Mutating an antibody Fv against a bacterial GST N-terminal domain protein

The target is a bacterial GST N-terminal domain-containing protein, possibly just one domain of it. The site spans helices and loops, with a basic stretch, exposed hydrophobic side chains and several acidic residues.

Target: MDLKLYYKETCPFCKKVLRFIEKKGIKDVELVDIKADEANEKYLIEKGGMDQVPCLFIDEKPMYESMDIIKFLDEKFQ

Starting Fv: VH: QVQLVQSGAEVKKPGASVKVSCKASGYTFTHYAMHWVRQAPGQGLEWMGYIGPKFGRTKYNEKFRGKATMTSDTSASTAYMELSSLRSDDTAVYYCARDDSDDPTKYYWGQGTTVTVSS VL: DIVMTQSPSTLSASVGDRVTITCKASQDVDTLLAWYQQKPGKAPKLLISDASTLQSGVPSRFSGSGSGTEFTLTISSLQPDDFATYFCQQVYSDTTTFGQGTKLEIK

Modelled complex:
């Protein structure tokens, strides 16, 4: 299962997800900063459908909403 | 420059429906979610949900599931929100709003559309 | 849903006064709290994000503080332009919610 979290450091919703990942010690999620490379933001818009973060790609399928993302990760990495 | 222009005020009777439009300009319409927020007279703001125009993704506040239907026409850069089975407590100002890419609490707001439901 | 309760509902104050508006969340929302100003017939204007971050173009007399379940908006020296209704908003939940509002009347 390939997990990539698209985020930016200035987004409060992203901070919530990142704090959860750190608290739970989850290591199997790749963090992709959409401001570090414009190709990341382009991929987010093209495949996620919106210039909105956070977005978790699960095997290249987008999941939006920070609380849905946290719920998924909590269930996956108990 | 981001601009959201909403349709005009509506006066409806209970049981009717209304469709509010929000025409966007100054940005790529399909790249951003369009949110809808209502404000009843003397009340606070209530977030109703959003539509992502590119793939038609919608997220509704549970309170408005079945009451509100959000759609868009990408060729016209226009978002719509339809309210069905109107009641007097649906009387409110309805805003469309586009979120900001850098701050999700900062919105670009439409001017608002007043919907009045009276017998 | 996370319920946001503001106090007071209406506040009367004079120009130059220091005013404080309180917002309480029904559960911990971390610092994911915004404050808005709304004048009659106008869309809301964001004043403060992330509990305490003042937005560009907002006068420095506005400040915010708090975390968890209790938050305050303070206007250090009330001006005539500050007559408005003020709302808090939590953005912790994916179903964002607003306080009922505080109407600030200048007397």
């Amino acid at each position: 299962m390939d997990l990539k979290l698209y985020y930016k450091e200035t987004c409060p919703f992203c901070k919530k997800v990142l704090r959860f990942i750190e608290k739970k010690g989850i290591k199997d999620v790749e963090l992709v900063d959409i401001k570090a490379d414009e190709a990341n933001e382009k991929y987010l818009i093209e495949k996620g459908g919106m210039d909105q973060v956070p977005c978790l790609f699960i095997d290249e399928k987008p999941m939006y909403e920070s609380m849905d993302i946290i719920k998924f990760l909590d269930e996956k990495f108990q | 420059q981001v601009q959201l222009v909403q349709s005009g005020a509506e006066v409806k009777k209970p049981g009717a429906s209304v469709k509010v439009s929000c025409k966007a300009s100054g940005y790529t319409f399909t790249h951003y979610a369009m949110h809808w927020v209502r404000q009843a007279p003397g009340q606070g703001l209530e977030w109703m949900g959003y539509i992502g125009p590119k793939f038609g993704r919608t997220k509704y506040n549970e309170k408005f599931r079945g009451k509100a239907t959000m759609t868009s026409d990408t060729s016209a850069s226009t978002a719509y929100m339809e309210l069905s089975s109107l009641r007097s407590d649906d009387t409110a100002v309805y805003y469309c709003a586009r979120d900001d890419s850098d701050d999700p609490t900062k919105y670009y707001w439409g001017q608002g559309t007043t919907v009045t439901v009276s017998s | 849903d996370i319920v946001m309760t503001q106090s007071p509902s209406t506040l009367s104050a004079s120009v130059g006064d220091r005013v404080t508006i309180t917002c309480k969340a029904s559960q911990d929302v971390d610092t994911l709290l915004a404050w808005y100003q709304q004048k009659p017939g106008k869309a809301p204007k964001l004043l403060i994000s992330d509990a305490s971050t003042l937005q560009s173009g907002v006068p420095s007399r506005f400040s915010g503080s708090g975390s968890g379940t209790e938050f305050t908006l303070t206007i250090s020296s009330l001006q005539p332009d500050d007559f408005a209704t003020y709302f808090c908003q939590q953005v912790y939940s994916d179903t964002t919610t607003f306080g009922q509002g505080t109407k600030l009347e200048i007397k």

None of these binders has been made or assayed, so all structures and binding effects are predictions. H: and L: mark the binder's heavy and light chains, and unprefixed residues belong to the target. Numbering runs sequentially along each chain rather than by an antibody scheme. Each variant is built on and compared with the running best, initially the starting Fv, and its mutations carry forward only if it takes over that role.

1. L:D94E lengthens a CDR-L3 aspartate that hydrogen-bonds to S66 and the M67 backbone, close to the acidic E65 and D68. Predicted affinity falls. No reliable pose emerges, so it is only a guess that the longer side chain fits poorly in this setting.

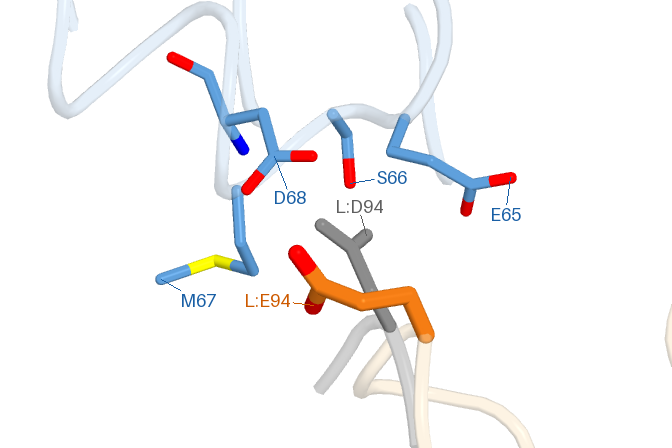
L:D94E near E65, S66, M67 and D68, with the old side chain gray, the new one orange and target residues blue. Dashes in these pictures mark polar contacts in a single prediction; some don't hold up in repeat predictions, and the text doesn't count them.

2. H:Y50D, H:F55V and H:R57L rework CDR-H2, where the tyrosine contacts M50 and hydrogen-bonds to E65, the phenylalanine covers G48 and G49, and the arginine lies against Y64 and pairs with E65. The modelled interface deteriorates sharply, leaving the binding mode uncertain. Stripping E65 of these partners while adding a nearby acid is a plausible cause.

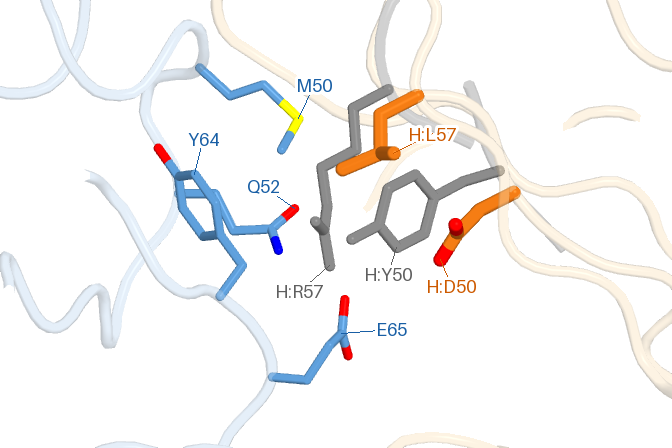
H:Y50D and H:R57L overlaid on the earlier pose, beside M50, Y64 and E65.

3. H:K54V and H:R57I replace the salt-bridge partners of E46 and E65, while L:L32Y enlarges a leucine resting on P12 and K16. This is a far poorer predicted binder, and it cannot be placed with confidence. Lost charge pairing could be responsible, though the tyrosine's effect is not separable.

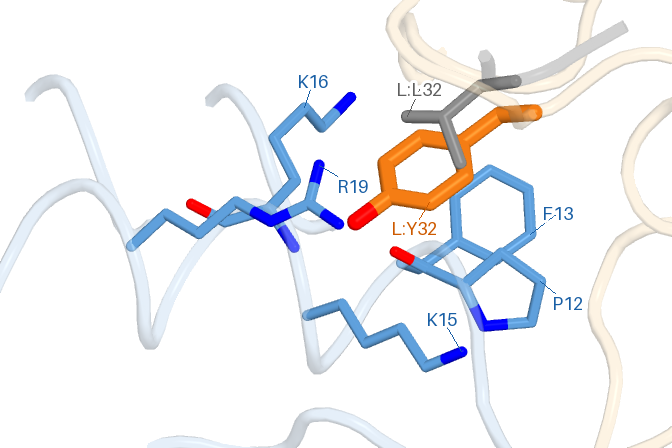
L:L32Y overlaid on the earlier pose, near P12, K15, K16 and R19.

4. H:F55S, L:L32E and L:Y92Q put polar groups in place of side chains lying on G48 and G49, on P12 and K16, and on K16, respectively. Predicted affinity falls steeply. There is no dependable pose to inspect, but together the mutations probably give up too much nonpolar contact.

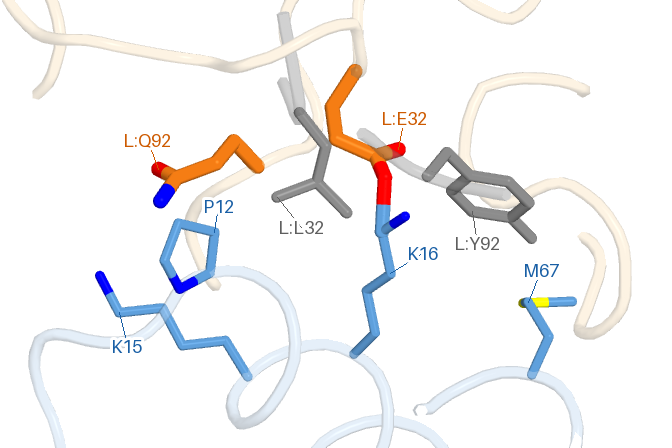
L:L32E and L:Y92Q with P12, K15, K16 and M67.

5. H:Y50V alone shortens the tyrosine that meets M50 and E65. The result is a much poorer predicted binder with no settled pose. Valine has neither the ring's reach nor its hydroxyl, which suggests that hydrophobicity alone is not enough here.

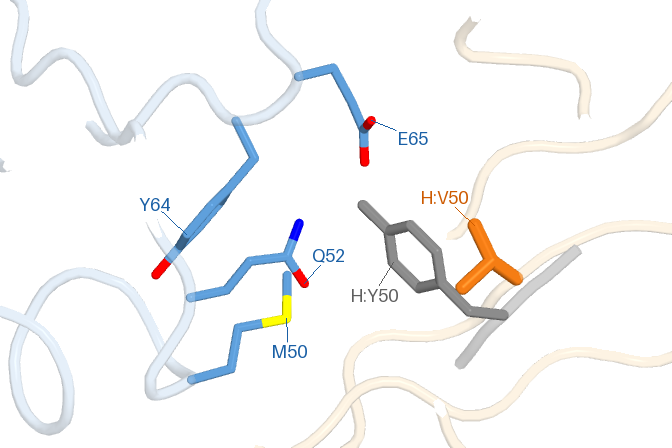
H:Y50V beside M50, Q52, Y64 and E65.

6. H:P104R replaces a CDR-H3 proline sitting against P12 and F13. The modelled interface improves greatly, and this variant becomes the running best. Arginine keeps the F13 contact without forming a salt bridge, so the contacts do not explain the gain. Releasing proline's backbone constraint may let the loop settle better.

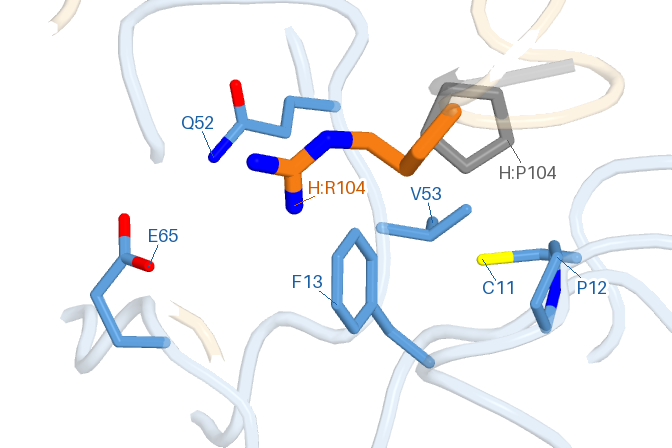
H:P104R with P12, F13, Q52 and E65.

7. H:K59P, H:D102Y and L:Y92K alter a lysine lying against E65, an aspartate paired with K8 and a tyrosine on K16. Predicted affinity falls. The proline only grazes E65, H:Y102 trades the salt bridge for contact with C11, and L:K92 keeps both the packing and the backbone hydrogen bond to K16. The lost contacts, or added positive charge beside K16, could account for it.

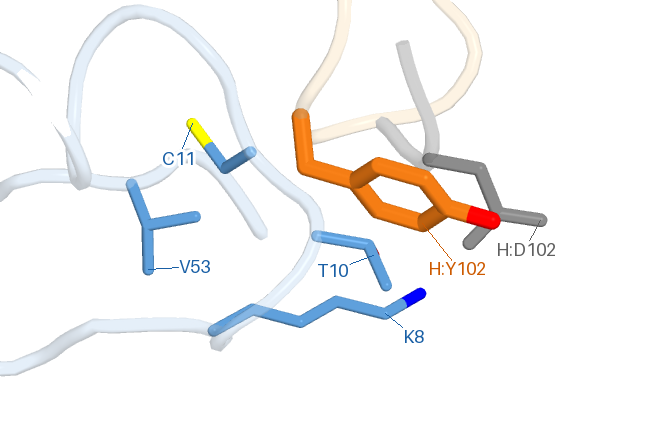
H:D102Y near K8, T10, C11 and V53, with the old binder overlaid on the new pose.

8. H:S101Q, H:R104T and L:D94N change a serine hydrogen-bonded to K8, the arginine on F13 and the aspartate that binds S66 and the backbone of S66 and M67. The modelled interface deteriorates. H:Q101 reaches K8 through a backbone hydrogen bond and H:T104 still touches F13, but L:N94 merely rests against E65. That pocket may prefer a carboxylate, a strong acceptor for backbone NH groups.

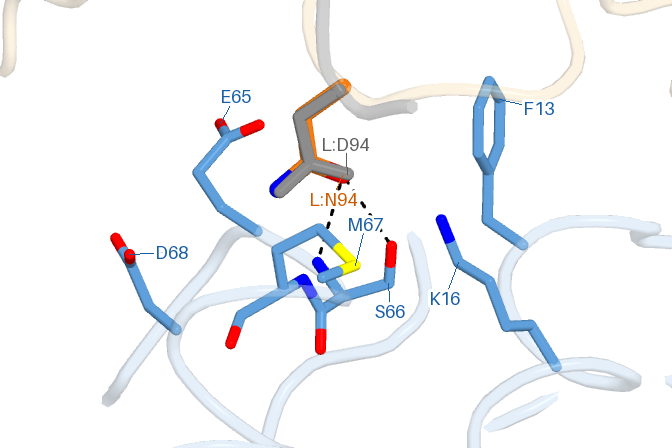
L:D94N beside E65, S66, M67 and D68.

9. H:D102G removes the aspartate paired with K8, H:R104Y swaps the residue on F13, and L:L32W enlarges the leucine on P12 and K16. Predicted affinity rises, and all three mutations enter the running best. H:Y104 stays on F13, and L:W32 extends to K15 and R19. H:D100 gains a backbone hydrogen bond to K8, while H:S101 bonds to D51 and, backbone to backbone, to V53. Glycine may let CDR-H3 sit closer, though no mutation is isolated.

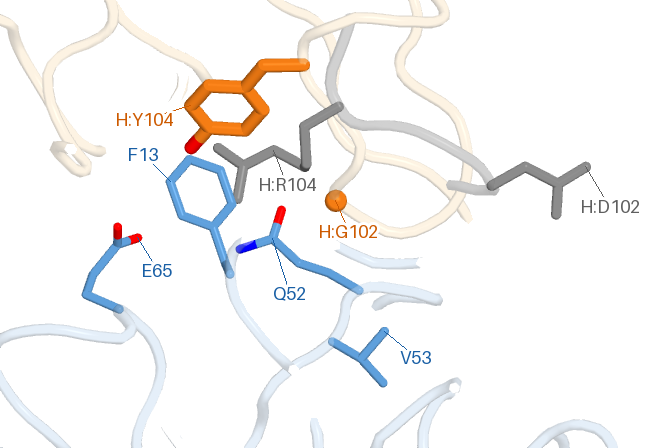
H:D102G and H:R104Y near F13, Q52 and V53, with the old binder overlaid on the new pose.

10. H:G102E, H:Y104R and L:D94E replace the glycine skimming F13 and D51 to V53, the tyrosine on F13 and the aspartate at S66 and M67. The variant is a far poorer predicted binder. H:E102 pairs with K35, H:R104 contacts F13 and Q52, and L:E94 holds S66. However, the bonds from H:D100 to K8, H:S101 to V53 and H:Y50 to Q52 disappear, suggesting that CDR-H3 has shifted.

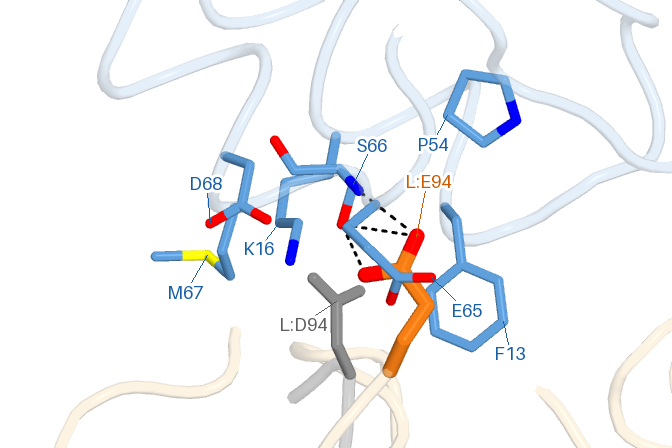
L:D94E with F13, E65, S66 and M67.

11. H:G102E now comes alone, adding a side chain where glycine lightly brushes the target. Predicted affinity falls sharply. The glutamate forms salt bridges with K8 and K35, but H:D100 loses its backbone bond to K8 and H:S101 lets go of D51. The loop's close fit apparently matters more than new charge pairs, and this mutation could explain much of the previous result.

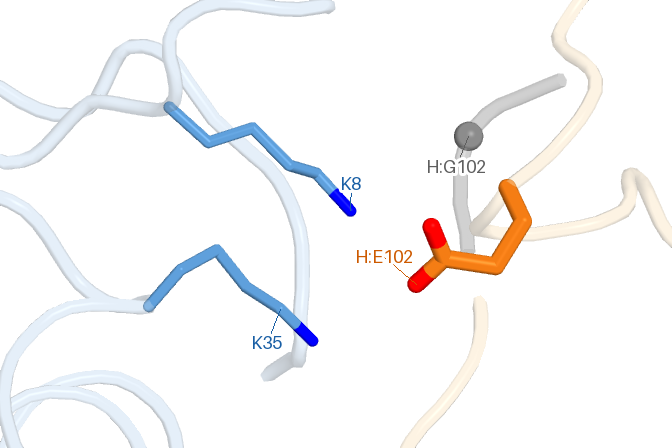
H:G102E with K8 and K35, the old binder overlaid on the new pose.

12. H:A33P, H:F55L and H:R57I change an alanine at the fringe of M50 and Q52, the ring over G48 and G49, and the arginine at Y64 and E65. The modelled interface deteriorates badly. H:P33 meets M50, H:L55 keeps G49 only, and H:I57 lies on M50 and Y64. The added packing seems not to repay the lost E65 salt bridge, although proline may also strain CDR-H1.

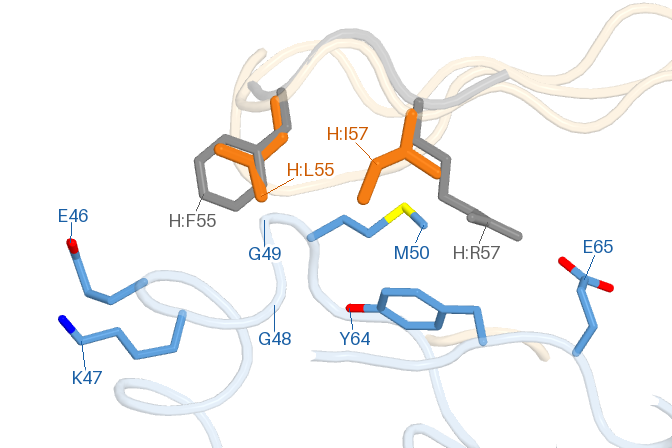
H:F55L and H:R57I near G48, G49, M50, Y64 and E65.

13. H:G52I, H:G102Q and H:Y104W add bulk at a glycine just reaching M50, the CDR-H3 glycine near D51 to V53, and the tyrosine on F13. Predicted affinity falls a long way, and no trustworthy pose remains. Crowding at either glycine is a reasonable but unconfirmed explanation.

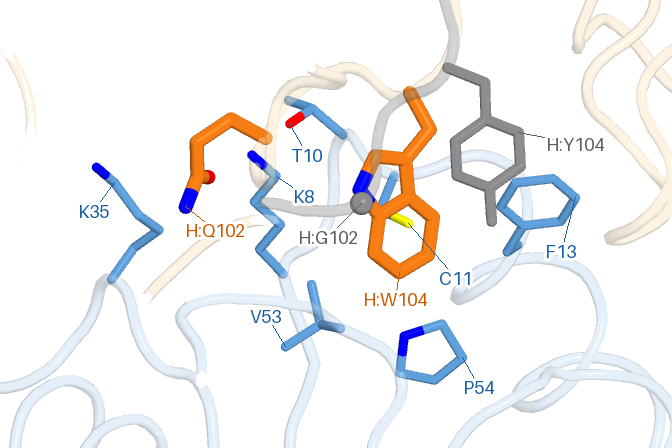
H:Y104W and H:G102Q overlaid on the earlier pose, near K8, C11, F13 and V53.

14. H:D103T replaces an aspartate in marginal contact with P12. It gives a poorer predicted binder. Threonine only skims P12 and F13, while nearby contacts rearrange: H:S101 gains a bond to the D51 backbone but stops packing there, and H:D100 loses its backbone bond to K8. The aspartate may help shape the loop.

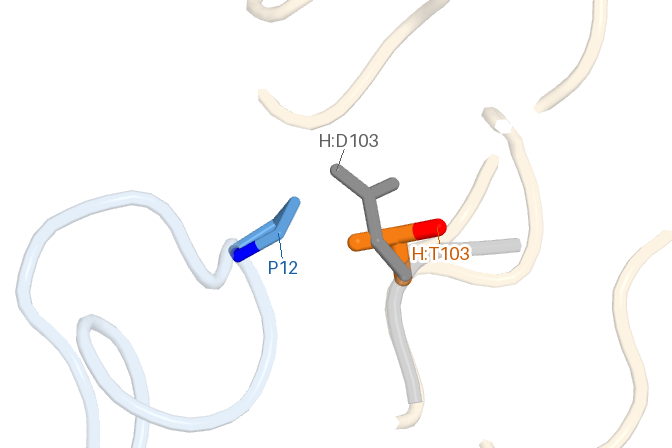
H:D103T next to P12.

15. L:S93A removes the hydroxyl from a serine at the edge of F13 and K16. Predicted affinity is essentially unchanged, so the running best keeps serine. Alanine makes the same faint contacts, suggesting that the hydroxyl contributes little.

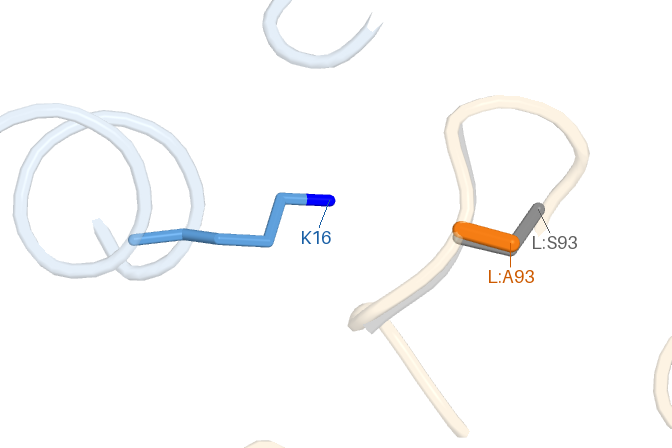
L:S93A next to K16.

16. H:F55L trims the ring over G48 and G49, L:W32L reverts the tryptophan spanning P12, K15, K16 and R19, and L:D94E extends the acid at S66 and M67. The modelled interface improves, making this the running best. H:L55 keeps G49, L:L32 gives up only R19, and L:E94 leaves M67 but holds S66 and reaches F13. Elsewhere, L:T31 bonds to R19, H:K54 bonds to the I45 backbone and L:V91 meets F13. Both L:D94E and H:F55L appear in earlier losing variants, so their value probably depends on their surroundings.

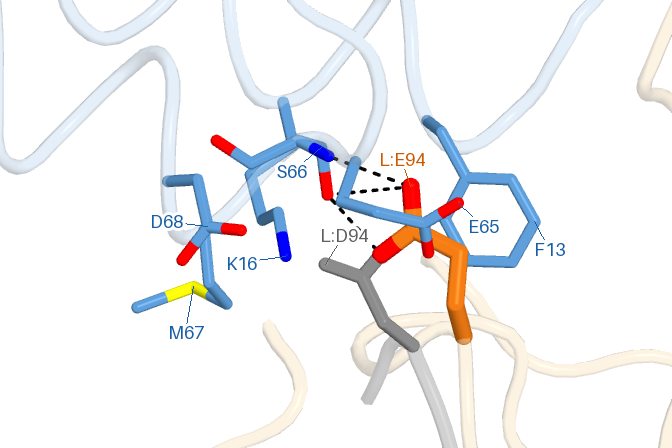
L:D94E among F13, E65, S66 and M67.

17. H:G52A, H:R57K and L:E94H alter the glycine near M50, the arginine now lying on M50 and Y64, and the glutamate at S66. Predicted affinity falls. H:A52 contacts M50 and L:H94 hydrogen-bonds to E65 and S66, but H:K57 finds no lasting partner and H:Y50 loses M50 and Q52. Disturbed CDR-H2 packing looks the likelier cause.

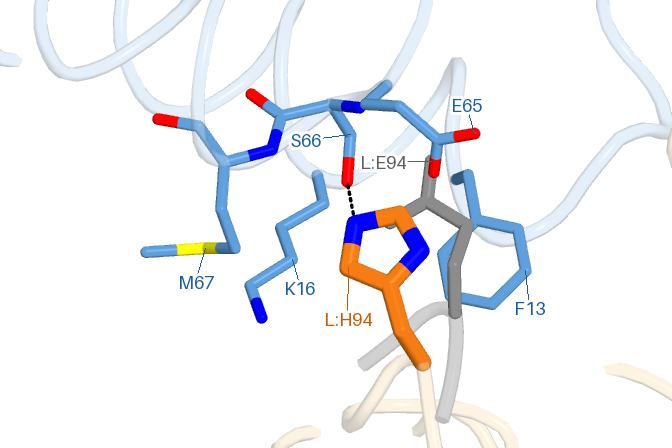
L:E94H with F13, E65, S66 and M67.

18. H:H31N, L:D50G and L:V91F change a histidine contacting I45 and the D51 backbone, an aspartate paired with K15 and R19, and a valine on P12 and F13. The modelled interface deteriorates severely. H:N31 and L:F91 preserve their predecessors' contacts, whereas L:G50 no longer engages the target. The missing salt bridges are the leading suspect, though the hydrogen bond from H:Y32 to D51 is among other losses.

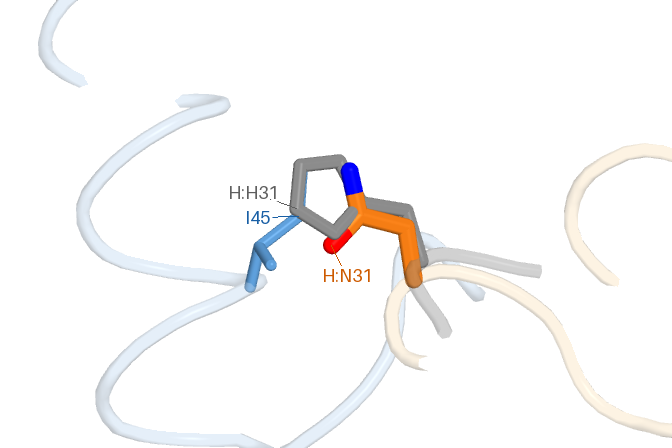
H:H31N beside I45.

The overall best is variant 16, a far better predicted binder than the start, with a confidently modelled interface. Its net mutations are H:F55L, H:D102G, H:P104Y and L:D94E.

Final Fv: VH: QVQLVQSGAEVKKPGASVKVSCKASGYTFTHYAMHWVRQAPGQGLEWMGYIGPKLGRTKYNEKFRGKATMTSDTSASTAYMELSSLRSDDTAVYYCARDDSGDYTKYYWGQGTTVTVSS VL: DIVMTQSPSTLSASVGDRVTITCKASQDVDTLLAWYQQKPGKAPKLLISDASTLQSGVPSRFSGSGSGTEFTLTISSLQPDDFATYFCQQVYSETTTFGQGTKLEIK

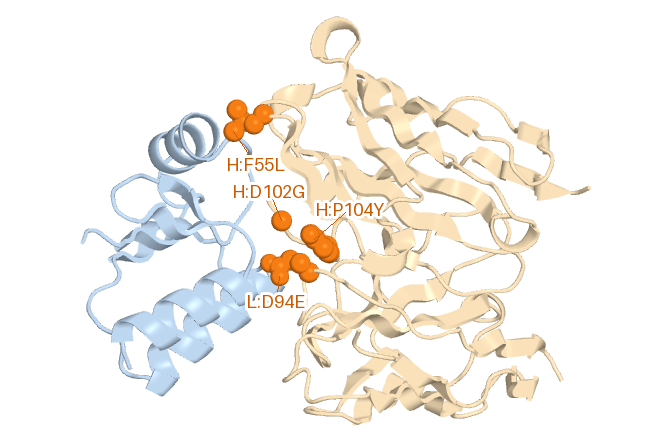
The final complex, with the target pale blue, the binder pale orange and side chains that differ from the start as orange spheres.

For this target, the predictions favor a CDR-H3 that lies close against the surface, with H:D100 at K8, H:S101 at D51 and V53, glycine at H:102 and aspartate at H:103. At H:104 they favor a side chain that lies on F13: arginine does much better than proline, and the best design carries tyrosine.

In CDR-H2, they favor tyrosine at H:50 for M50, Q52 and E65, a hydrophobic residue at H:55 over G49, and arginine at H:57 against M50 and Y64. Every variant replacing that arginine loses ground, although each carries other mutations too.

On the light chain, the preferred pattern is acids at L:30 and L:50 facing the basic K15 and R19 patch, nonpolar packing from L:32, L:91 and L:92 around P12, F13 and K16, and a carboxylate at L:94 to accept hydrogen bonds from S66 despite the neighboring E65.

The clearest things to avoid are shrinking H:Y50 and putting glutamate at H:102, where even new salt bridges come with a large predicted loss. Combinations that strip away existing charge pairs or turn nonpolar contacts polar are also disfavored.